# Fitting a nanobody to a charged helical surface

How can a binder cover a greasy patch while satisfying the charges around it? That was the problem posed by this bacterial nucleotidyltransferase, whose helices displayed tryptophan, leucine and valine among acidic and basic side chains. Burying the nonpolar groups is generally favorable, but burying a charge without a partner is costly.

The target sequence: MSRDTNLYLRDMVEACSRIAEYADGRDSADIFGDRKRRDAILWNLLVLGEAAKGVPADVRARFPAIEWRKIAGFRDVLAHGYFGLDEDIVWDVIENKLPGLLTLLRDAAV

The starting nanobody: DVQLVESGGGLVQPGGSLRLSCAASESIFRGGIMAWYRQGPGEQRELVAVILGSRRTWYADSVKGRFTISRDNAKNMVYLLMSNLRPEDTAVYYCNRDYFGPWGQGTQVTVSS

This is the structural model for those sequences.
């Protein structure tokens, strides 16, 4: 794995880890009722999507369990501001997708 | 213990340029994701630009094509080169890792004729 590819994966790990930290011990109402926390989580989802776009196609093919297209799409969903945000979709990502994604990314970034 | 120091702001005419600098402690910088934010009068702090550890960048639509974020990992420095400045760019500019981190004092940019 090239040095540059590993940096993109590390950026994804960092963004996921920050989201997990900010969401830890909190439910959906806590997160979306706290503007600063909500904005920090959304910021890191944006970063996660941008980092995923940097990962080359041959590397992405080696890790098919990672939903690359969906992750990269977070940049497009969030770029138009928070008023179009579907809180249930974001919460589903945080609660149900992120833990598995973080594990896969850490294994890939080794 | 100073963790973030922004500098390079000033008064500039519309169309002008400025280069902002951010000196971050190693504990904040860590070779990782860094960003510039700005806060205009009576407004909330907004994200302006992001630079990843991989050096991939992102820009808010309002500054895309005019601002360039860059980094010097050896010096724990982040920069924002601002070109073709407009009055609506008037704000205090801050650097940070994300929205929750400790904030520096910021650096004032004022664009007026």
């Amino acid at each position: 794995m090239s040095r540059d590819t590993n940096l993109y994966l590390r950026d994804m790990v960092e963004a996921c880890s920050r989201i997990a930290e900010y969401a830890d011990g909190r439910d959906s109402a806590d997160i979306f009722g706290d503007r600063k926390r909500r904005d920090a989580i959304l910021w890191n989802l944006l970063v996660l999507g941008e980092a995923a776009k940097g990962v080359p196609a041959d590397v992405r093919a080696r890790f098919p369990a990672i939903e690359w297209r969906k992750i990269a799409g977070f940049r497009d969903v969030l770029a138009h501001g928070y008023f179009g945000l579907d809180e249930d979709i974001v919460w589903d990502v945080i609660e149900n997708k992120l833990p598995g994604l973080l594990t896969l990314l850490r294994d890939a970034a080794v | 213990d100073v963790q973030l120091v922004e500098s390079g702001g000033g008064l500039v005419q519309p169309g002008g340029s400025l280069r902002l600098s951010c000196a971050a402690s190693e504990s904040i910088f860590r070779g990782g994701i860094m960003a510039w934010y700005r806060q205009g009068p009576g407004e909330q702090r907004e994200l302006v630009a992001v630079i990843l550890g991989s050096r991939r960048t992102w820009y808010a639509d309002s500054v895309k094509g005019r601002f360039t974020i860059s980094r010097d990992n050896a010096k724990n420095m982040v920069y924002l080169l601002m070109s073709n400045l407009r009055p609506e760019d008037t704000a205090v500019y801050y650097c940070n890792r994300d929205y929750f981190g400790p904030w520096g004092q910021g650096t004032q940019v004022t664009v007026s004729s």

All structures and effects on binding were computed from models, not measured. Each mutant was made from the current lead, the best design so far, and compared with it. Numbering ran sequentially along each chain and followed no antibody scheme.

## CDR3 and its basic neighbors

The first mutant combined R30Y in CDR1 with R97I in CDR3, and predicted affinity decreased. Binder R30 had no stable contact, while R97 lay against target R18 and made a backbone hydrogen bond to it, despite their like charges. The mutant could not be placed reliably, and neither swap could be blamed alone.

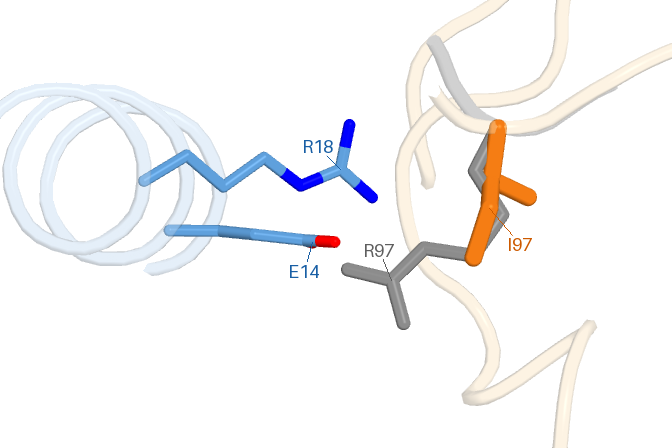
R97I is overlaid on the earlier pose, with the old side chain gray, the new one orange, and target E14 and R18 blue. Throughout, dashed lines are the polar contacts of just the one model drawn; only those that persist from model to model count as bonds in the text.

R97N by itself was disfavored by the calculation. Asparagine removed a positive charge beside target R18, which might have seemed helpful, but no dependable pose emerged. Perhaps arginine's packing outweighed the repulsion in this setting.

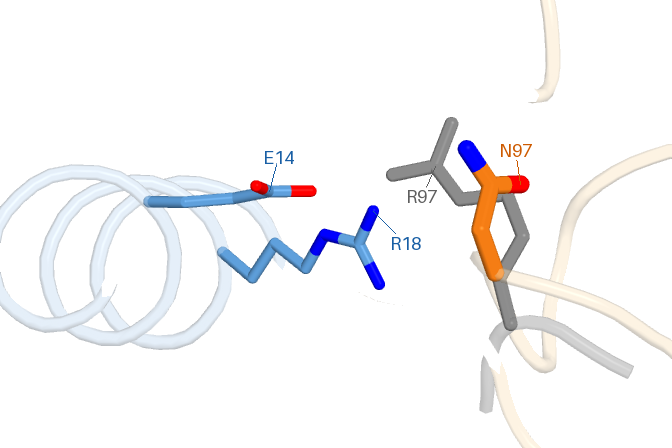
R97N is shown with target E14 and R18.

Pairing R30S with R97N was also predicted to diminish binding. The binding geometry stayed uncertain, and a small polar residue at binder position 30, which had offered no steady contact, did not rescue the asparagine.

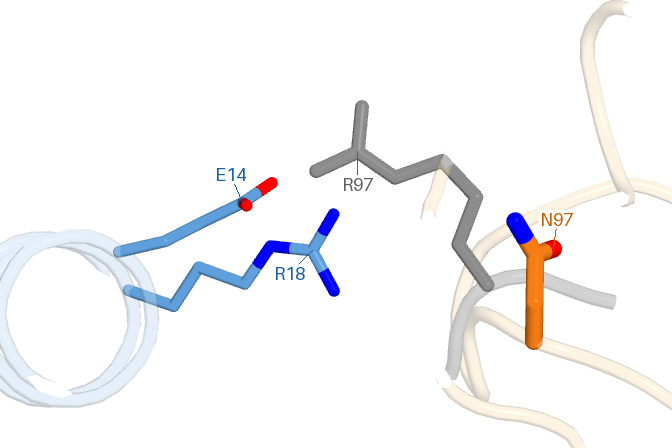
The R97N swap of this pair appears beside target E14 and R18.

The CDR3 mutant Y99D was expected to be a weaker binder. The tyrosine had rested on target K36 and A40. Aspartate might have paired with that lysine, but no trustworthy pose supported the idea, and the lost packing surface may have mattered more.

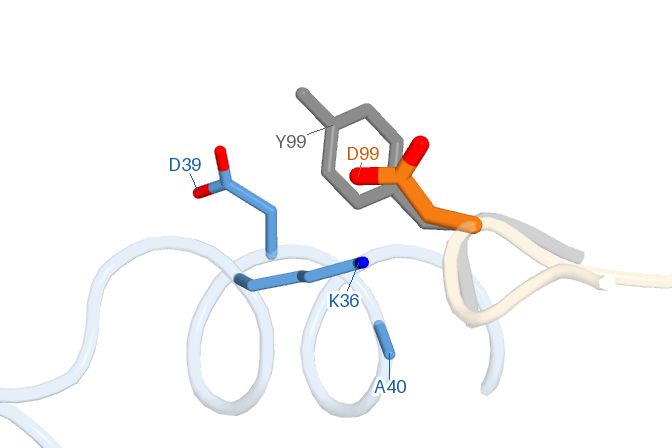
Y99D is shown near target K36, D39 and A40.

## CDR2 and the helices beneath it

With S54E, predicted affinity decreased. Binder S54 had nestled against target L7 and Y8 and hydrogen-bonded to D11 through both backbone and side chain. The mutant had no reliable pose, plausibly because a longer, negative side chain suited neither the space nor the neighboring aspartate.

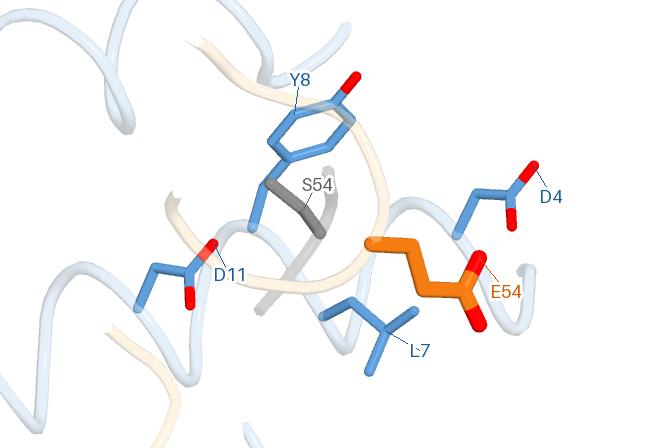
S54E is overlaid on the earlier pose beside target D4, L7, Y8 and D11.

W58I was predicted to boost binding greatly, and this mutant became the current lead. Tryptophan had touched target L46 and E50; isoleucine kept both and added W43 and V47. The smaller, branched side chain apparently fitted the nonpolar patch better. Elsewhere, binder I33 gained backbone hydrogen bonds to target E14 and R18 and packing against R18, while binder D98 lost its salt bridge to that arginine. One swap thus seemed to have resettled the wider interface.

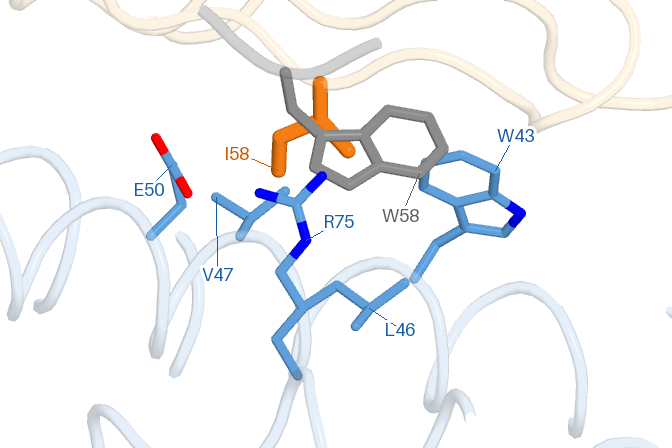
W58I is shown among target W43, L46, V47, E50 and R75.

## Packing and polar contacts across the three loops

I58D together with F100R was strongly disfavored by the calculation. Binder I58 had covered the nonpolar patch, and F100 in CDR3 had lain against target Y22, K36, R37 and A40. No convincing pose remained. Both swaps put charge where hydrophobic groups had packed, so either could have been responsible.

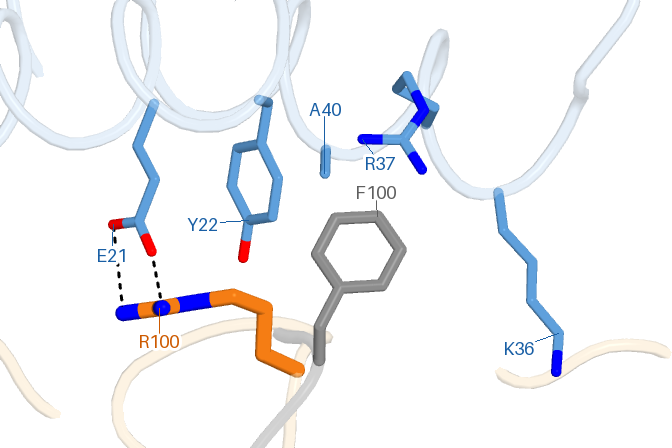
F100R is shown with target E21, Y22, K36, R37 and A40.

The mutant carrying I33S and Y99F was expected to be a much weaker binder. In CDR1, I33 had packed against target E14, R18 and V47, whereas serine only grazed the surface and lacked its backbone hydrogen bonds. Binder F99 kept target A40 but traded K36 for D39 and W43. Although binder D98 regained its salt bridge, I58 lost touch with target W43 and V47. Reduced bulk at position 33 was a plausible cause, though it was not isolated.

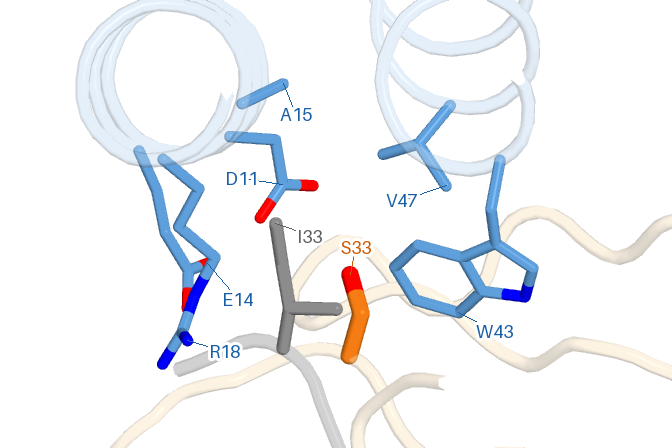
I33S is shown among target D11, E14, A15, R18, W43 and V47.

Predicted affinity decreased sharply with D98N. In the current lead, binder D98 hydrogen-bonded to target Y22, and the mutant could not be positioned with confidence. Since asparagine is nearly the same size, the result suggested a need for the carboxylate, a strong hydrogen-bond acceptor whose charge also complemented nearby target R18.

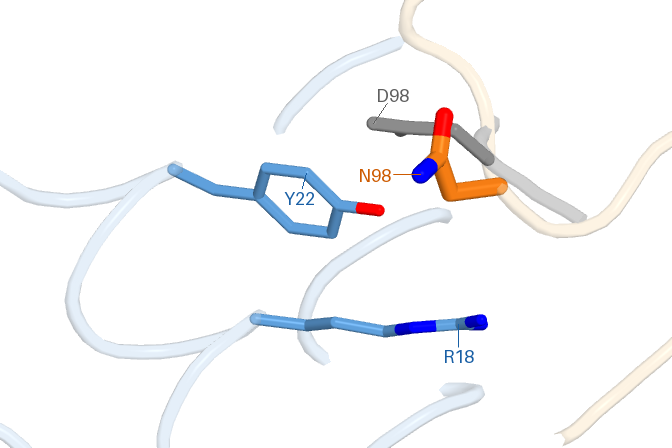
D98N is overlaid on the earlier pose with target R18 and Y22.

L52R with Y99E was predicted to diminish binding greatly. Binder L52 in CDR2 had contacted target D11, V47 and A51, while binder Y99 had met K36 and A40. Each new charge had a potential partner nearby, yet no credible pose formed. Disrupted packing at either site may have outweighed any attraction.

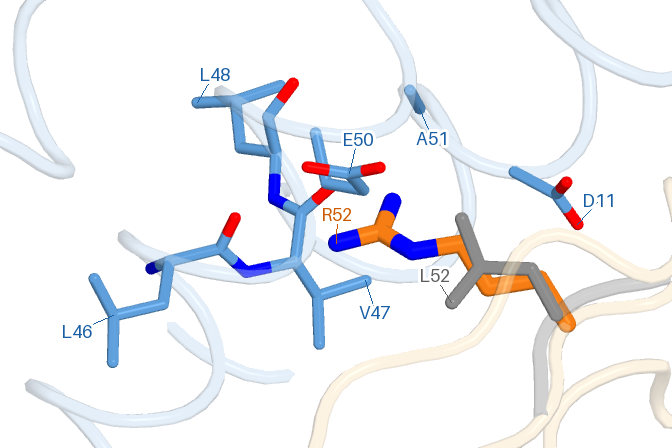
L52R is overlaid on the earlier pose near target D11, V47, E50 and A51.

The calculation strongly disfavored R97D. Aspartate kept the backbone hydrogen bond to target R18 and turned a repulsion into a salt bridge. However, it gave up the salt bridge that R97 made to target E14 in the current lead, and binder I33 lost its hold on R18. An acid so near target E14 and binder D98 may have cost more than the new pairing returned.

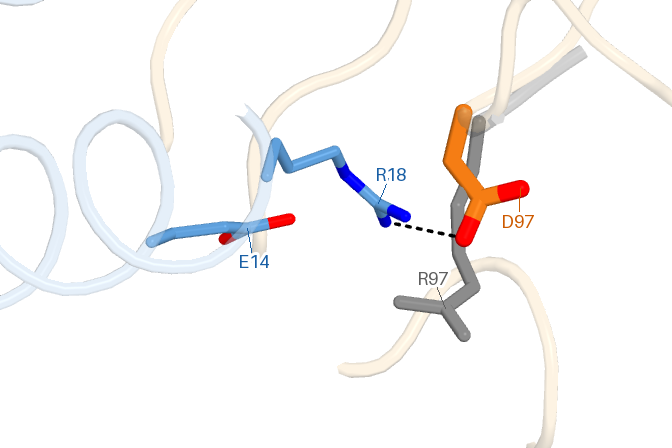
R97D is shown beside target E14 and R18.

G31Q plus Y99V left predicted affinity about the same, and the current lead was retained. Binder position 31 made no lasting contact before or after. Valine kept target K36 but lost A40, as did binder F100. An aromatic ring at position 99 therefore seemed dispensable, at least in this pairing.

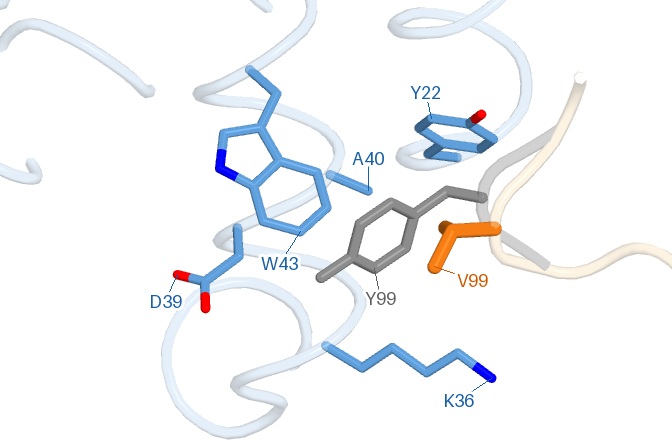
Y99V is shown with target Y22, K36, D39, A40 and W43.

Combining I33A with S54K gave a mutant expected to be a far weaker binder. Alanine made a backbone hydrogen bond to target D11 but lost isoleucine's contacts with E14, R18 and V47. Lysine, despite its complementary charge, kept none of serine's bonds to D11 and found no steady partner. Binder G53 lost its bond to D11 too. Either swap could have driven the decline.

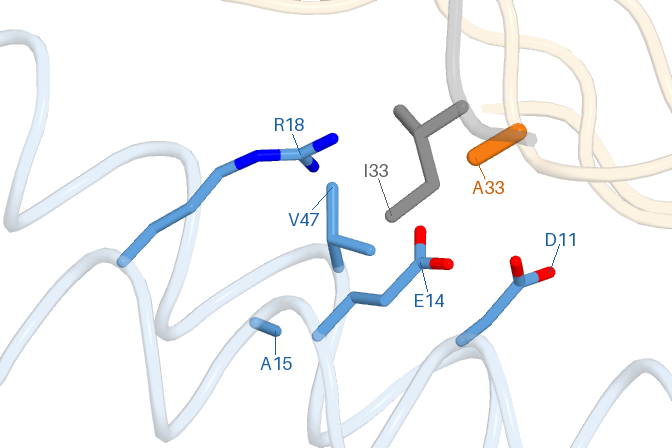
I33A is shown among target D11, E14, A15, R18 and V47.

## Around target V47 and E50

L52F was predicted to diminish binding substantially. Leucine had fitted against target D11, V47 and A51, and phenylalanine yielded no dependable pose. Hydrophobicity alone was apparently insufficient, and the rigid ring may have been too large for the space.

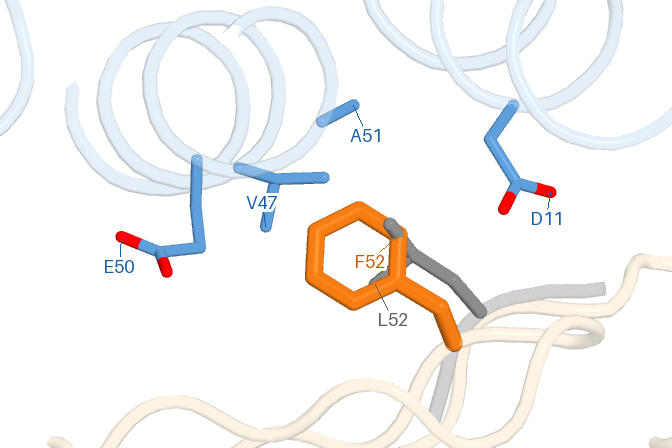
L52F is shown with target D11, V47, E50 and A51.

With I58L and R97N together, predicted affinity increased, and both swaps passed into the current lead. Leucine retained target L46, V47 and E50 while exchanging W43 for R75. Asparagine kept the backbone hydrogen bond to target R18, shedding both the repulsion and the salt bridge to E14. Binder D98 recovered its salt bridge to R18, and binder I33 left R18 and gained target D11. Binder Q44 lost a hydrogen bond to target R35.

Neither swap could take sole credit. R97N had been disfavored in the starting nanobody, so either its effect depended on position 58 or leucine compensated for it.

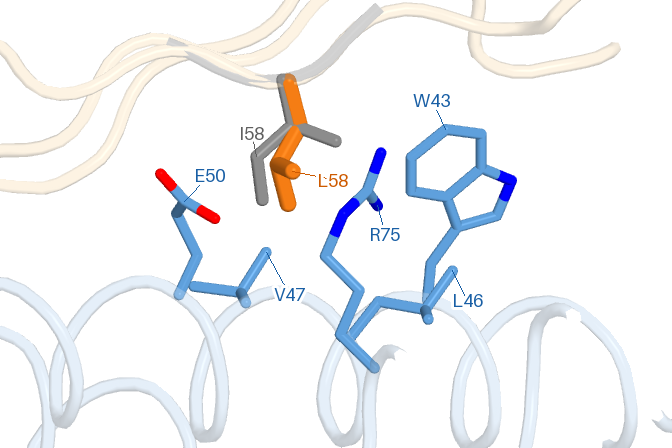
I58L is shown among target W43, L46, V47, E50 and R75.

R56W in CDR2 was heavily disfavored by the calculation. Arginine had formed a salt bridge with target E50, hydrogen-bonded to its backbone, and lain along E50, K53 and G54. Tryptophan could not supply that charge pairing, which may explain why no reliable pose was found.

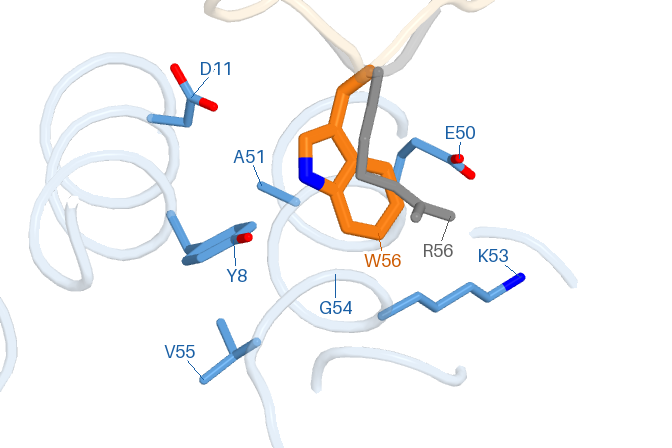
R56W is overlaid on the earlier pose near target Y8, E50, K53 and G54.

## The whole interface

The best design overall carried W58L and R97N relative to the start. It had a confidently modelled interface and was expected to be a much stronger binder than the starting nanobody.

Its sequence: DVQLVESGGGLVQPGGSLRLSCAASESIFRGGIMAWYRQGPGEQRELVAVILGSRRTLYADSVKGRFTISRDNAKNMVYLLMSNLRPEDTAVYYCNNDYFGPWGQGTQVTVSS

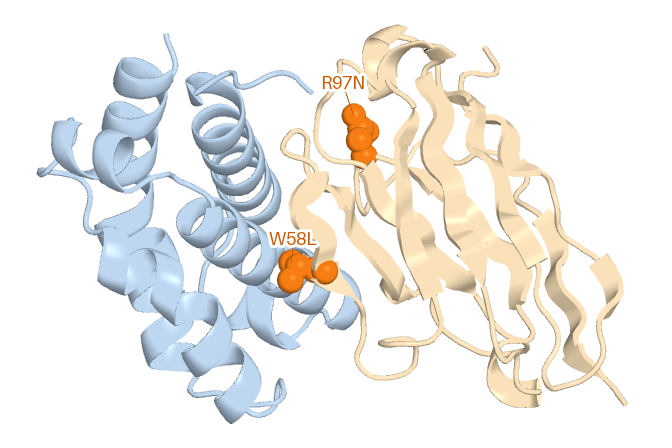
The final complex is shown with the target pale blue, the binder pale orange, and the side chains that differ from the start as orange spheres.

What did this target want? The predictions favored a medium-sized aliphatic residue at binder position 58, against target L46 and V47, with leucine at 52 and probably isoleucine at 33. Binder framework residues L47, V50 and A60 covered target W43, though they were never varied.

Around that core, they favored specific polar partners: binder S54 for target D11, binder R56 for target E50, and binder D98 for target Y22 and R18. Neutral asparagine at binder position 97 was favored only alongside L58. Binder F100 supplied packing near target Y22 and K36, while position 99 appeared to accept valine as well as tyrosine.

The calculations argued against large rings at binder positions 52, 56 and 58, acids at 54, 97 and 99, and neutralizing D98. Less directly, the paired swaps warned against shrinking I33 or placing charge at 52, 58 or 100. An opposite charge nearby was not enough to justify giving up a side chain that already fitted.